The target is an FAD-binding domain oxidoreductase from Leptospira, or possibly one domain of that protein. The binder is a nanobody (VHH).

Target sequence: MTKFSKRAEIKNICKKNGSVIITFVSKNGPLNFLGGQYIILNSGLKTKDGKEIKRAYSIFSSDAQQEEFQICIQPVKGGIISNHIPNLAIGSELEFSGPWGKFFENPNWPKKGKFF

Starting nanobody: QVQLVESGGGLVQAGGSLRLSCGASGTIDNIYTVGWYRQASGKQRELVASILSSGSTNYADSVKGRFTISRDNAKNTVYLQMNSLKPEDTAVYYCKAFGESRGRPTYYWGQGTQVTVSS

The two are predicted to dock like this:
Amino acid sequence: MTKFSKRAEIKNICKKNGSVIITFVSKNGPLNFLGGQYIILNSGLKTKDGKEIKRAYSIFSSDAQQEEFQICIQPVKGGIISNHIPNLAIGSELEFSGPWGKFFENPNWPKKGKFF
Amino acid sequence: QVQLVESGGGLVQAGGSLRLSCGASGTIDNIYTVGWYRQASGKQRELVASILSSGSTNYADSVKGRFTISRDNAKNTVYLQMNSLKPEDTAVYYCKAFGESRGRPTYYWGQGTQVTVSS
Repeated sequence: MTKFSKRAEIKNICKKNGSVIITFVSKNGPLNFLGGQYIILNSGLKTKDGKEIKRAYSIFSSDAQQEEFQICIQPVKGGIISNHIPNLAIGSELEFSGPWGKFFENPNWPKKGKFF
Repeated sequence: QVQLVESGGGLVQAGGSLRLSCGASGTIDNIYTVGWYRQASGKQRELVASILSSGSTNYADSVKGRFTISRDNAKNTVYLQMNSLKPEDTAVYYCKAFGESRGRPTYYWGQGTQVTVSS
């Protein structure tokens, strides 16, 4: 089996209260994620050594919508990706992998126990 | 403070060509992106072309097939080859870079170079 990256197109960039919410359209059909899962985004940037710069982002949007998904970027002083992705044009395509993660924590659950 | 310097602008007849260059006045430790933007009189600045450190390029629809962005890593210089120029390409062209200076990610802008395309 050949590993490959999925592609997503930037549909919207919304800057609110110091955060940036990016809406992606999955180009490979519905993502089929569950709440609490994450993706690994390829920024399109490389280090000096030529390594791809990638970052994990929790999927910010509800899993009731599977053809689009959102991530939330918290700007970090000195952050390469947080200073790059929000400045991309609408319609830009990025590679990603996922969804990843097999379980999540809900803060409203009892302190004891987790689901799988 | 490192500054970007654009060159190669000027007056050209429609259908002509120009090559813009963007260099730096000092050292930028790592350049992640370089882009060319333009601003026509009375209009907003718009992206024309960009090149990422991966080598990926992006172009505005209005310039696709006519303009080519390229990077010479040995000279730390980025070029915009502009062919088949039209009067609507008349603008001040700016170079923008995203890179590192002393370990800090930083944006850099040039002061711009005028391109005027006569009909």

The site comprises the target's loop residues S43 to K48 and I53, along with parts of the stretch from G78 to S92, including helical residues I80, N83, H84 and N87. Numbering is sequential along each chain, and all mutations are in the binder. The structures and outcomes described here are computed predictions, plausible but untested by experiment.

Each variant is compared with the working design, the best so far. Initially this is the starting nanobody, which cannot be placed reliably on the target.

## Variant 1: Y32F

The contacts of Y32 in CDR1 are unknown. What happens when Y32F removes its hydroxyl?

Prediction: The mutation is predicted to be neutral and is not kept. The pose remains uncertain.

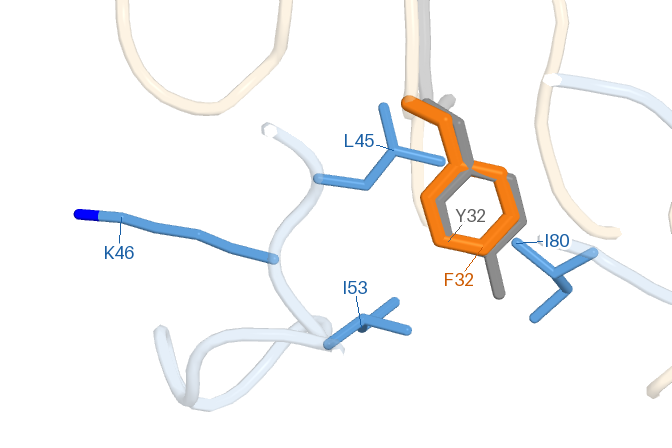
Y32F is shown with the old side chain gray, the new one orange, and target L45, K46, I53 and I80 blue. These views use one predicted model apiece and draw its polar contacts as dashes; the text counts only contacts that most of the models share.

## Variant 2: Y32L

What if Y32L replaces the same ring with a branched aliphatic chain?

Prediction: Predicted binding is reduced. There is still no dependable pose, but the comparison with phenylalanine suggests that the ring matters.

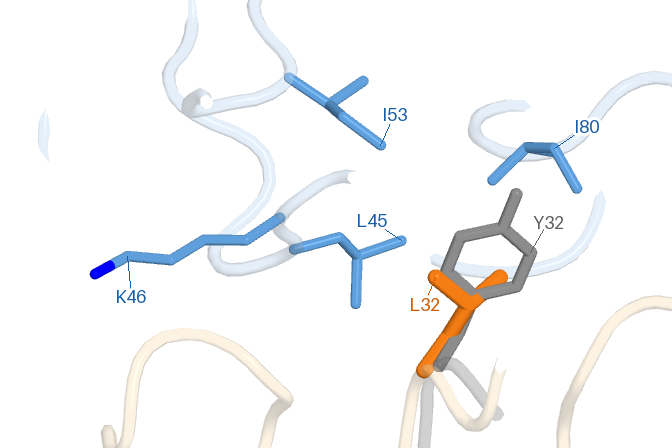
Y32L appears with target L45, K46, I53 and I80.

## Variant 3: Y32H

How does the smaller, more polar ring of Y32H fare?

Prediction: It is expected to reduce affinity. Contacts remain unresolved, though the three substitutions together suggest a preference for a large, hydrophobic ring.

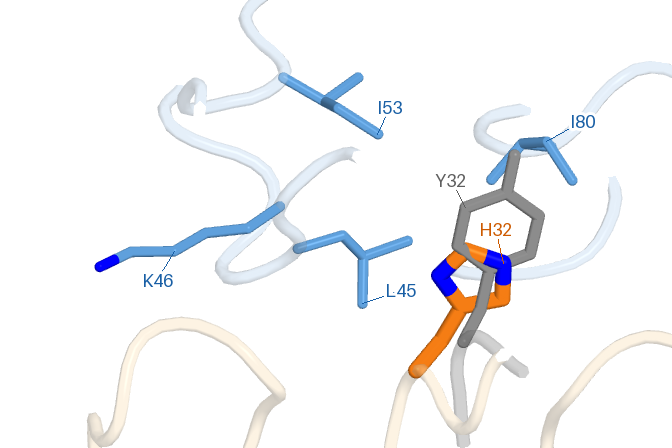
Y32H is drawn beside target L45, K46, I53 and I80.

## Variant 4: S53I

S53 in CDR2 has no established partner. What follows when S53I makes it larger and nonpolar?

Prediction: The mutation is predicted to be deleterious. Added bulk or the missing hydroxyl could be responsible, but the pose is too uncertain to tell.

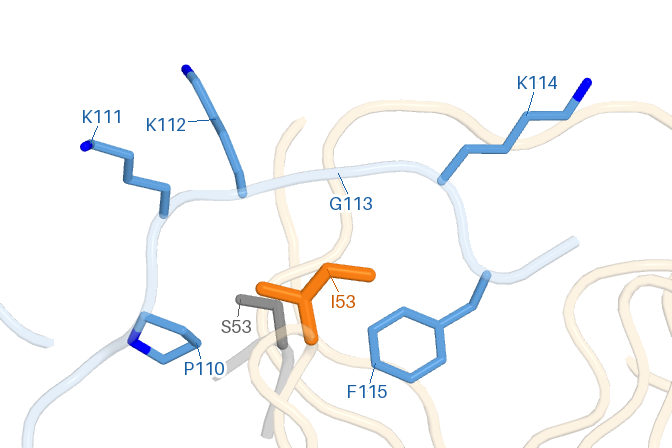
S53I is shown near target P110 to F115, with the old binder laid onto the new pose.

## Variant 5: S53Q+Y107Q

Y107 in CDR3 also has no known contacts. What does glutamine at both positions do?

Prediction: Predicted binding is reduced. Placement stays unreliable, and neither mutation can be blamed individually.

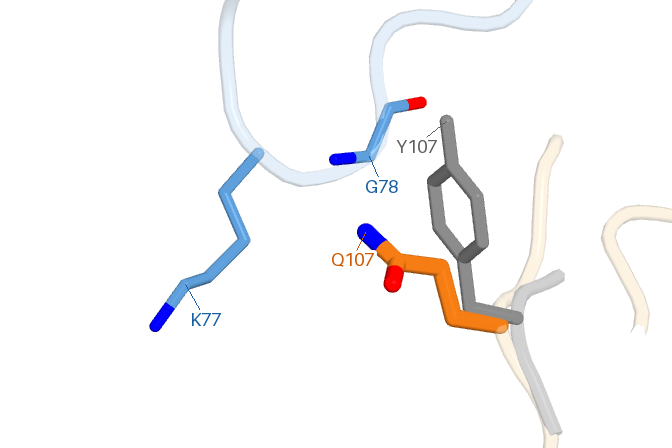
Y107Q appears with target K77 and G78, with the old binder laid onto the new pose.

## Variant 6: D29N

D29N removes a negative charge from CDR1, at a position whose partners are unknown. What is the effect?

Prediction: This is expected to reduce affinity. No trustworthy pose emerges to explain why.

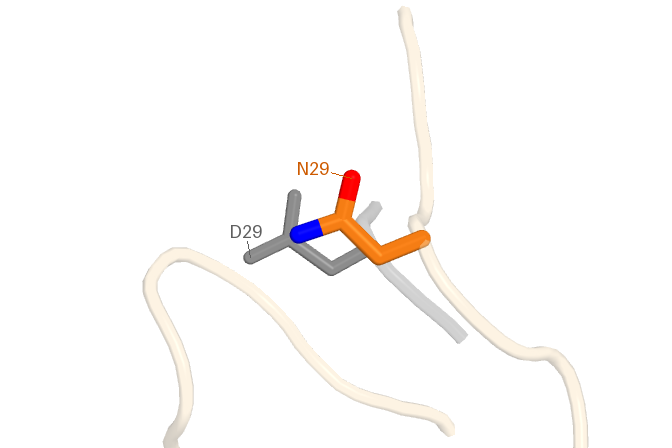
D29N is shown with no target residue close enough to draw.

## Variant 7: E100D

The contacts of E100 in CDR3 are likewise undefined. What if E100D shortens it while keeping its charge?

Prediction: Predicted binding is essentially unchanged, and the pose is unsettled. The starting nanobody remains the working design.

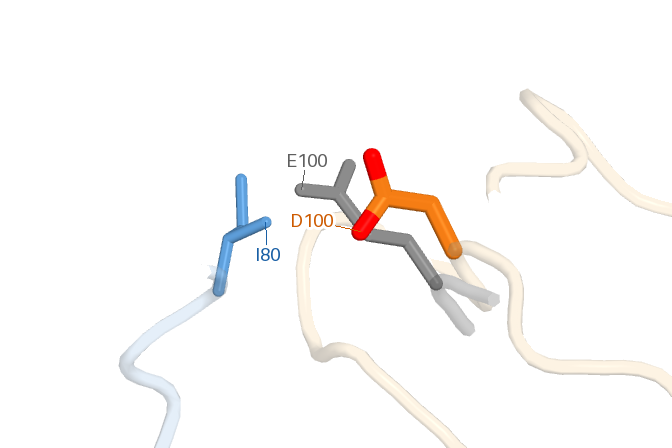
E100D is drawn with target I80.

## Variant 8: N58F

N58 in CDR2 has no assignable partner. How does N58F, exchanging an amide for an aromatic ring, fare?

Prediction: The modelled interface improves, and N58F is carried forward. The nanobody now adopts a credible pose, with F58 against target A89. Covering that small nonpolar side chain may help anchor it.

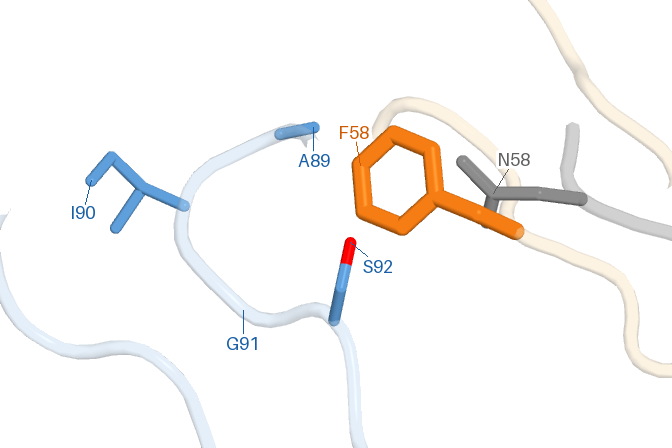
N58F appears with target A89, I90, G91 and S92.

## Variant 9: V34T

V34 in CDR1 makes no consistent target contact. What does the similarly shaped but more polar threonine do?

Prediction: V34T is predicted to be neutral and is set aside. T34 does not engage the target either, which probably explains the result.

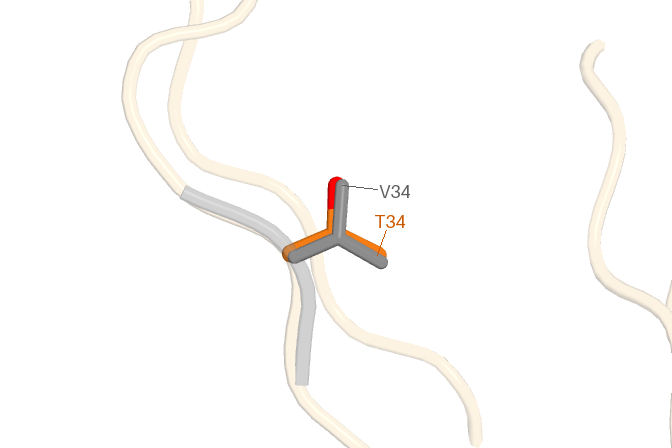
V34T is shown with no target residue within drawing range.

## Variant 10: F58L+E100Y

F58 rests on target A89, while E100 grazes target I80. What happens with leucine at 58 and tyrosine at 100?

Prediction: The modelled interface deteriorates sharply, and the pose becomes uncertain again. Poorer packing at A89 or crowding near I80 could contribute, but the effects cannot be separated.

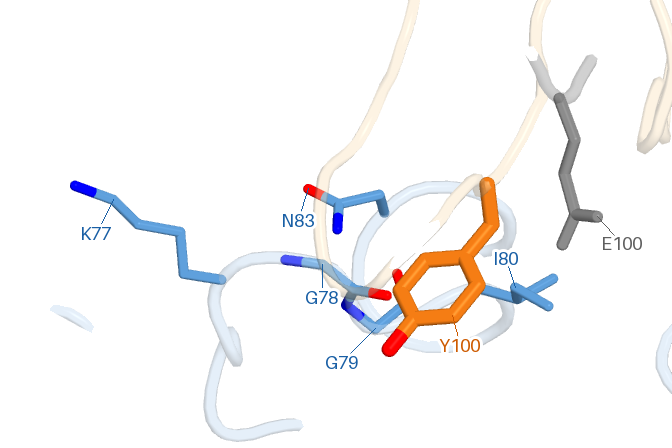
E100Y is laid onto the earlier pose, beside target K77 to I80 and N83.

## Variant 11: P105V

P105 in CDR3 lies against target G78. What results when P105V replaces its rigid ring with a branched chain?

Prediction: P105V is expected to enhance affinity and joins the working design. V105 touches target G78 and I80, while binder F98 gains packing against target N83, and binder Y107 against target N87. Removing proline's constraint may let CDR3 settle along the helix.

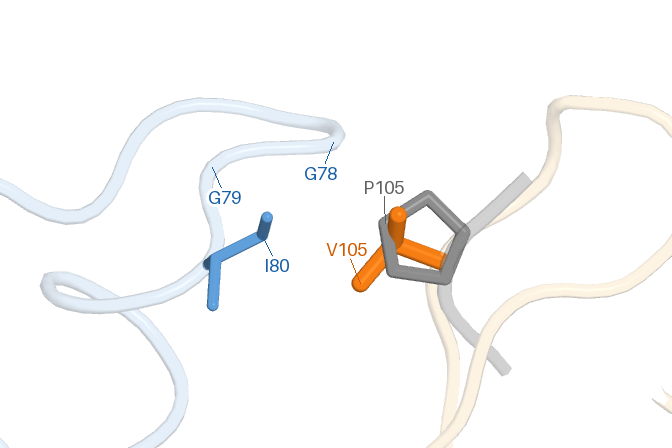
P105V is drawn with target G78, G79 and I80.

## Variant 12: Y107R

Y107 hydrogen-bonds to the target's N83 backbone and to N87, and also packs against N87. How does arginine compare?

Prediction: Predicted binding is reduced, so tyrosine stays. R107 keeps the backbone bond but loses both N87 interactions, suggesting that a flexible, charged chain fits this surface less well than a flat ring.

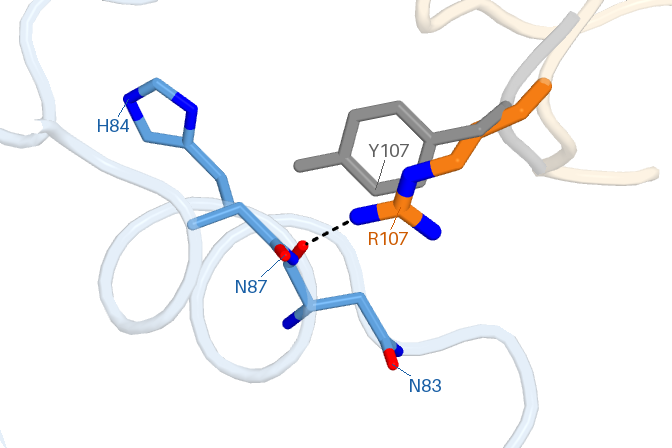
Y107R appears with target N83, H84 and N87.

## Variant 13: S54N+G99L

S54 in CDR2 sits against target G44 and hydrogen-bonds to its backbone through both main chain and side chain. G99 in CDR3 has no lasting target contact. What does enlarging both do?

Prediction: The pair is predicted to be beneficial, and both mutations are kept. N54 loses the side-chain bond, retains the other G44 contacts and adds packing against target K46. L99 makes no regular contact. The longer reach of N54 may help, or L99 may shape CDR3, but neither is tested alone.

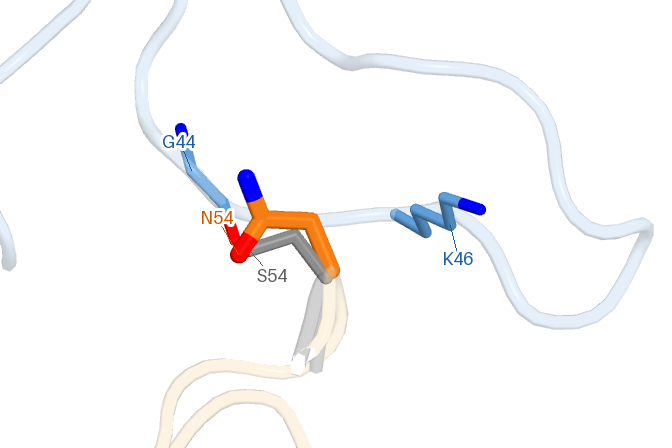
S54N is shown beside target G44 and K46.

## Variant 14: F58T

F58 covers target A89. What if F58T puts a small, polar residue there?

Prediction: The modelled interface deteriorates, and F58 is retained. T58 has no persistent target contact. Like the original asparagine, it probably offers too little nonpolar surface toward A89.

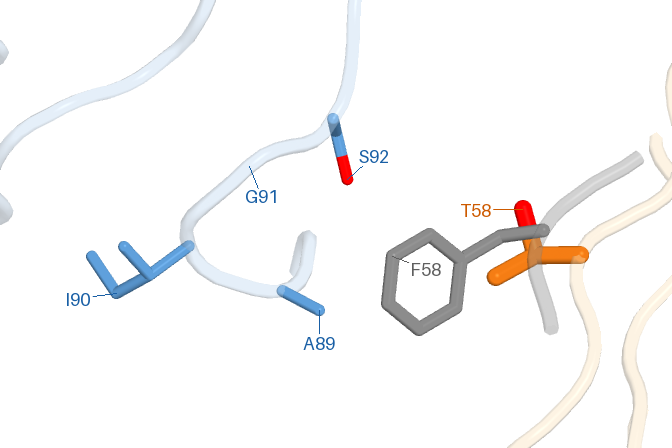
F58T is drawn with target A89, I90, G91 and S92.

## Variant 15: T33A+Y107H

T33 in CDR1 brushes target L45 and H84. Y107 hydrogen-bonds to the target's N83 backbone and leans on N87. What comes of shrinking both?

Prediction: Predicted binding is greatly reduced, and the nanobody can no longer be placed reliably. Histidine may be too short to reproduce tyrosine's contacts, although T33A could also contribute.

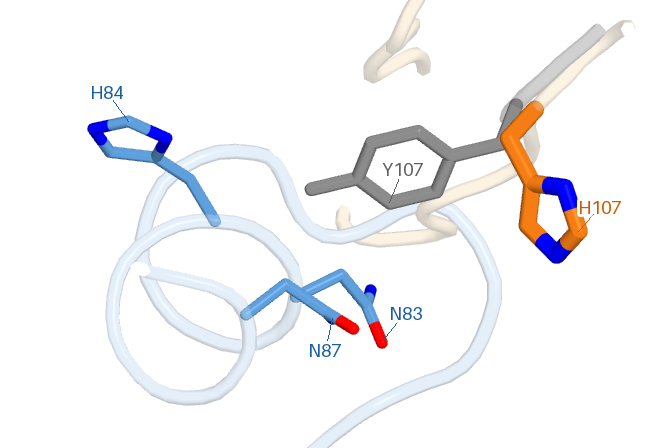
Y107H is laid onto the earlier pose, with target N83, H84 and N87.

## Variant 16: L52I

L52 in CDR2 packs against target G44 and H84. What is the effect of L52I, which moves the branch closer to the backbone?

Prediction: The mutation is predicted to be strongly deleterious. I52 keeps G44 but loses H84. Since the two residues are isomers, shape appears to matter here beyond hydrophobicity.

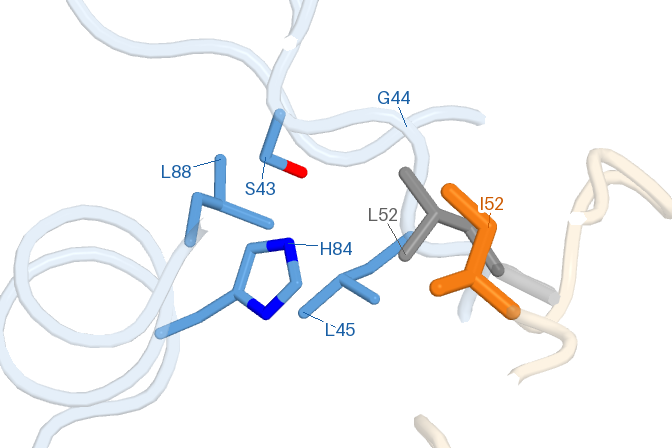
L52I appears with target S43, G44, L45, H84 and L88.

## Variant 17: N54D+F98L

N54 shares a backbone hydrogen bond with target G44 and touches G44 and K46. F98 in CDR3 spans target I80, N83 and H84. How do aspartate and leucine fare in their places?

Prediction: The pair is expected to reduce affinity and is not kept. D54 preserves the contacts of N54. L98 holds N83 and H84 but loses I80, while binder Y107 gains packing against N83. The lost hydrophobic contact is a plausible cause, though the new charge may also matter.

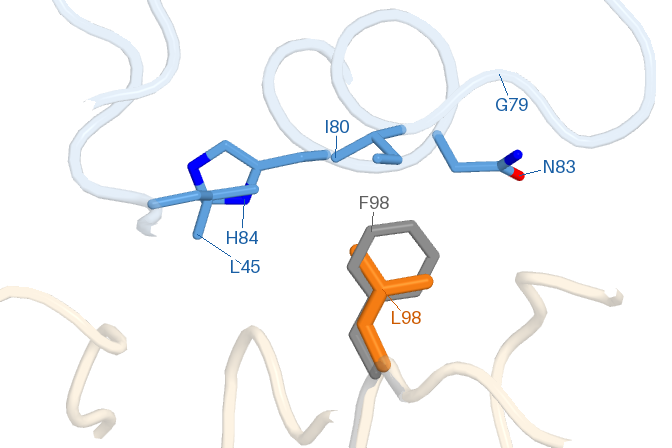
F98L is shown with target L45, G79, I80, N83 and H84.

## The final design and what the target favors

The best design overall is N58F+P105V+S54N+G99L. Its predicted binding is greatly improved over the start, and its interface is modelled with confidence.

Final sequence: QVQLVESGGGLVQAGGSLRLSCGASGTIDNIYTVGWYRQASGKQRELVASILSNGSTFYADSVKGRFTISRDNAKNTVYLQMNSLKPEDTAVYYCKAFLESRGRVTYYWGQGTQVTVSS

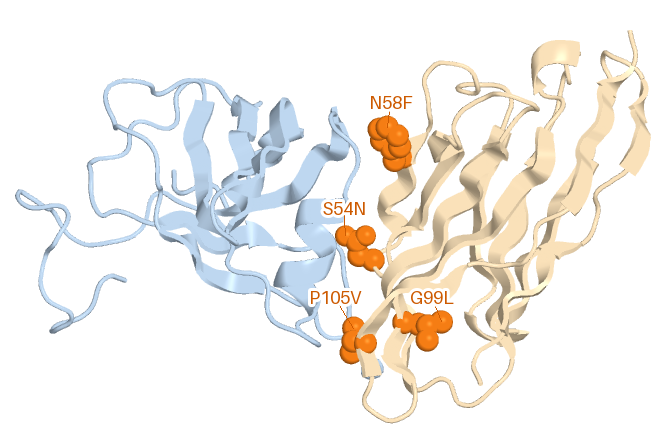
The final complex shows the target in pale blue, the binder in pale orange, and side chains that differ from the start as orange spheres.

The predictions favor well-fitted nonpolar side chains. In CDR2, these are leucine at 52, bridging target G44 and H84, and phenylalanine at 58, over target A89. In CDR3, aromatic F98 and Y107 lie along the target helix from I80 to N87, with Y107 bonding to the N83 backbone, while compact V105 meets target G78 and I80. In CDR1, Y32 covers target L45, I53 and I80, and phenylalanine appears tolerable there, at least in the starting design.

Along the target's G44 to K48 loop, the predictions favor small polar residues. Binder N30 and S53 hydrogen-bond to the K46 backbone, with N30 also touching K48, and binder N54 pairs backbones with G44.

The predictions argue against isoleucine at 52 or 53, leucine or histidine at 32, small polar residues at 58, arginine at 107 and asparagine at 29. Evidence against the other substitutions in the deleterious pairs is less direct, because they are only tried together.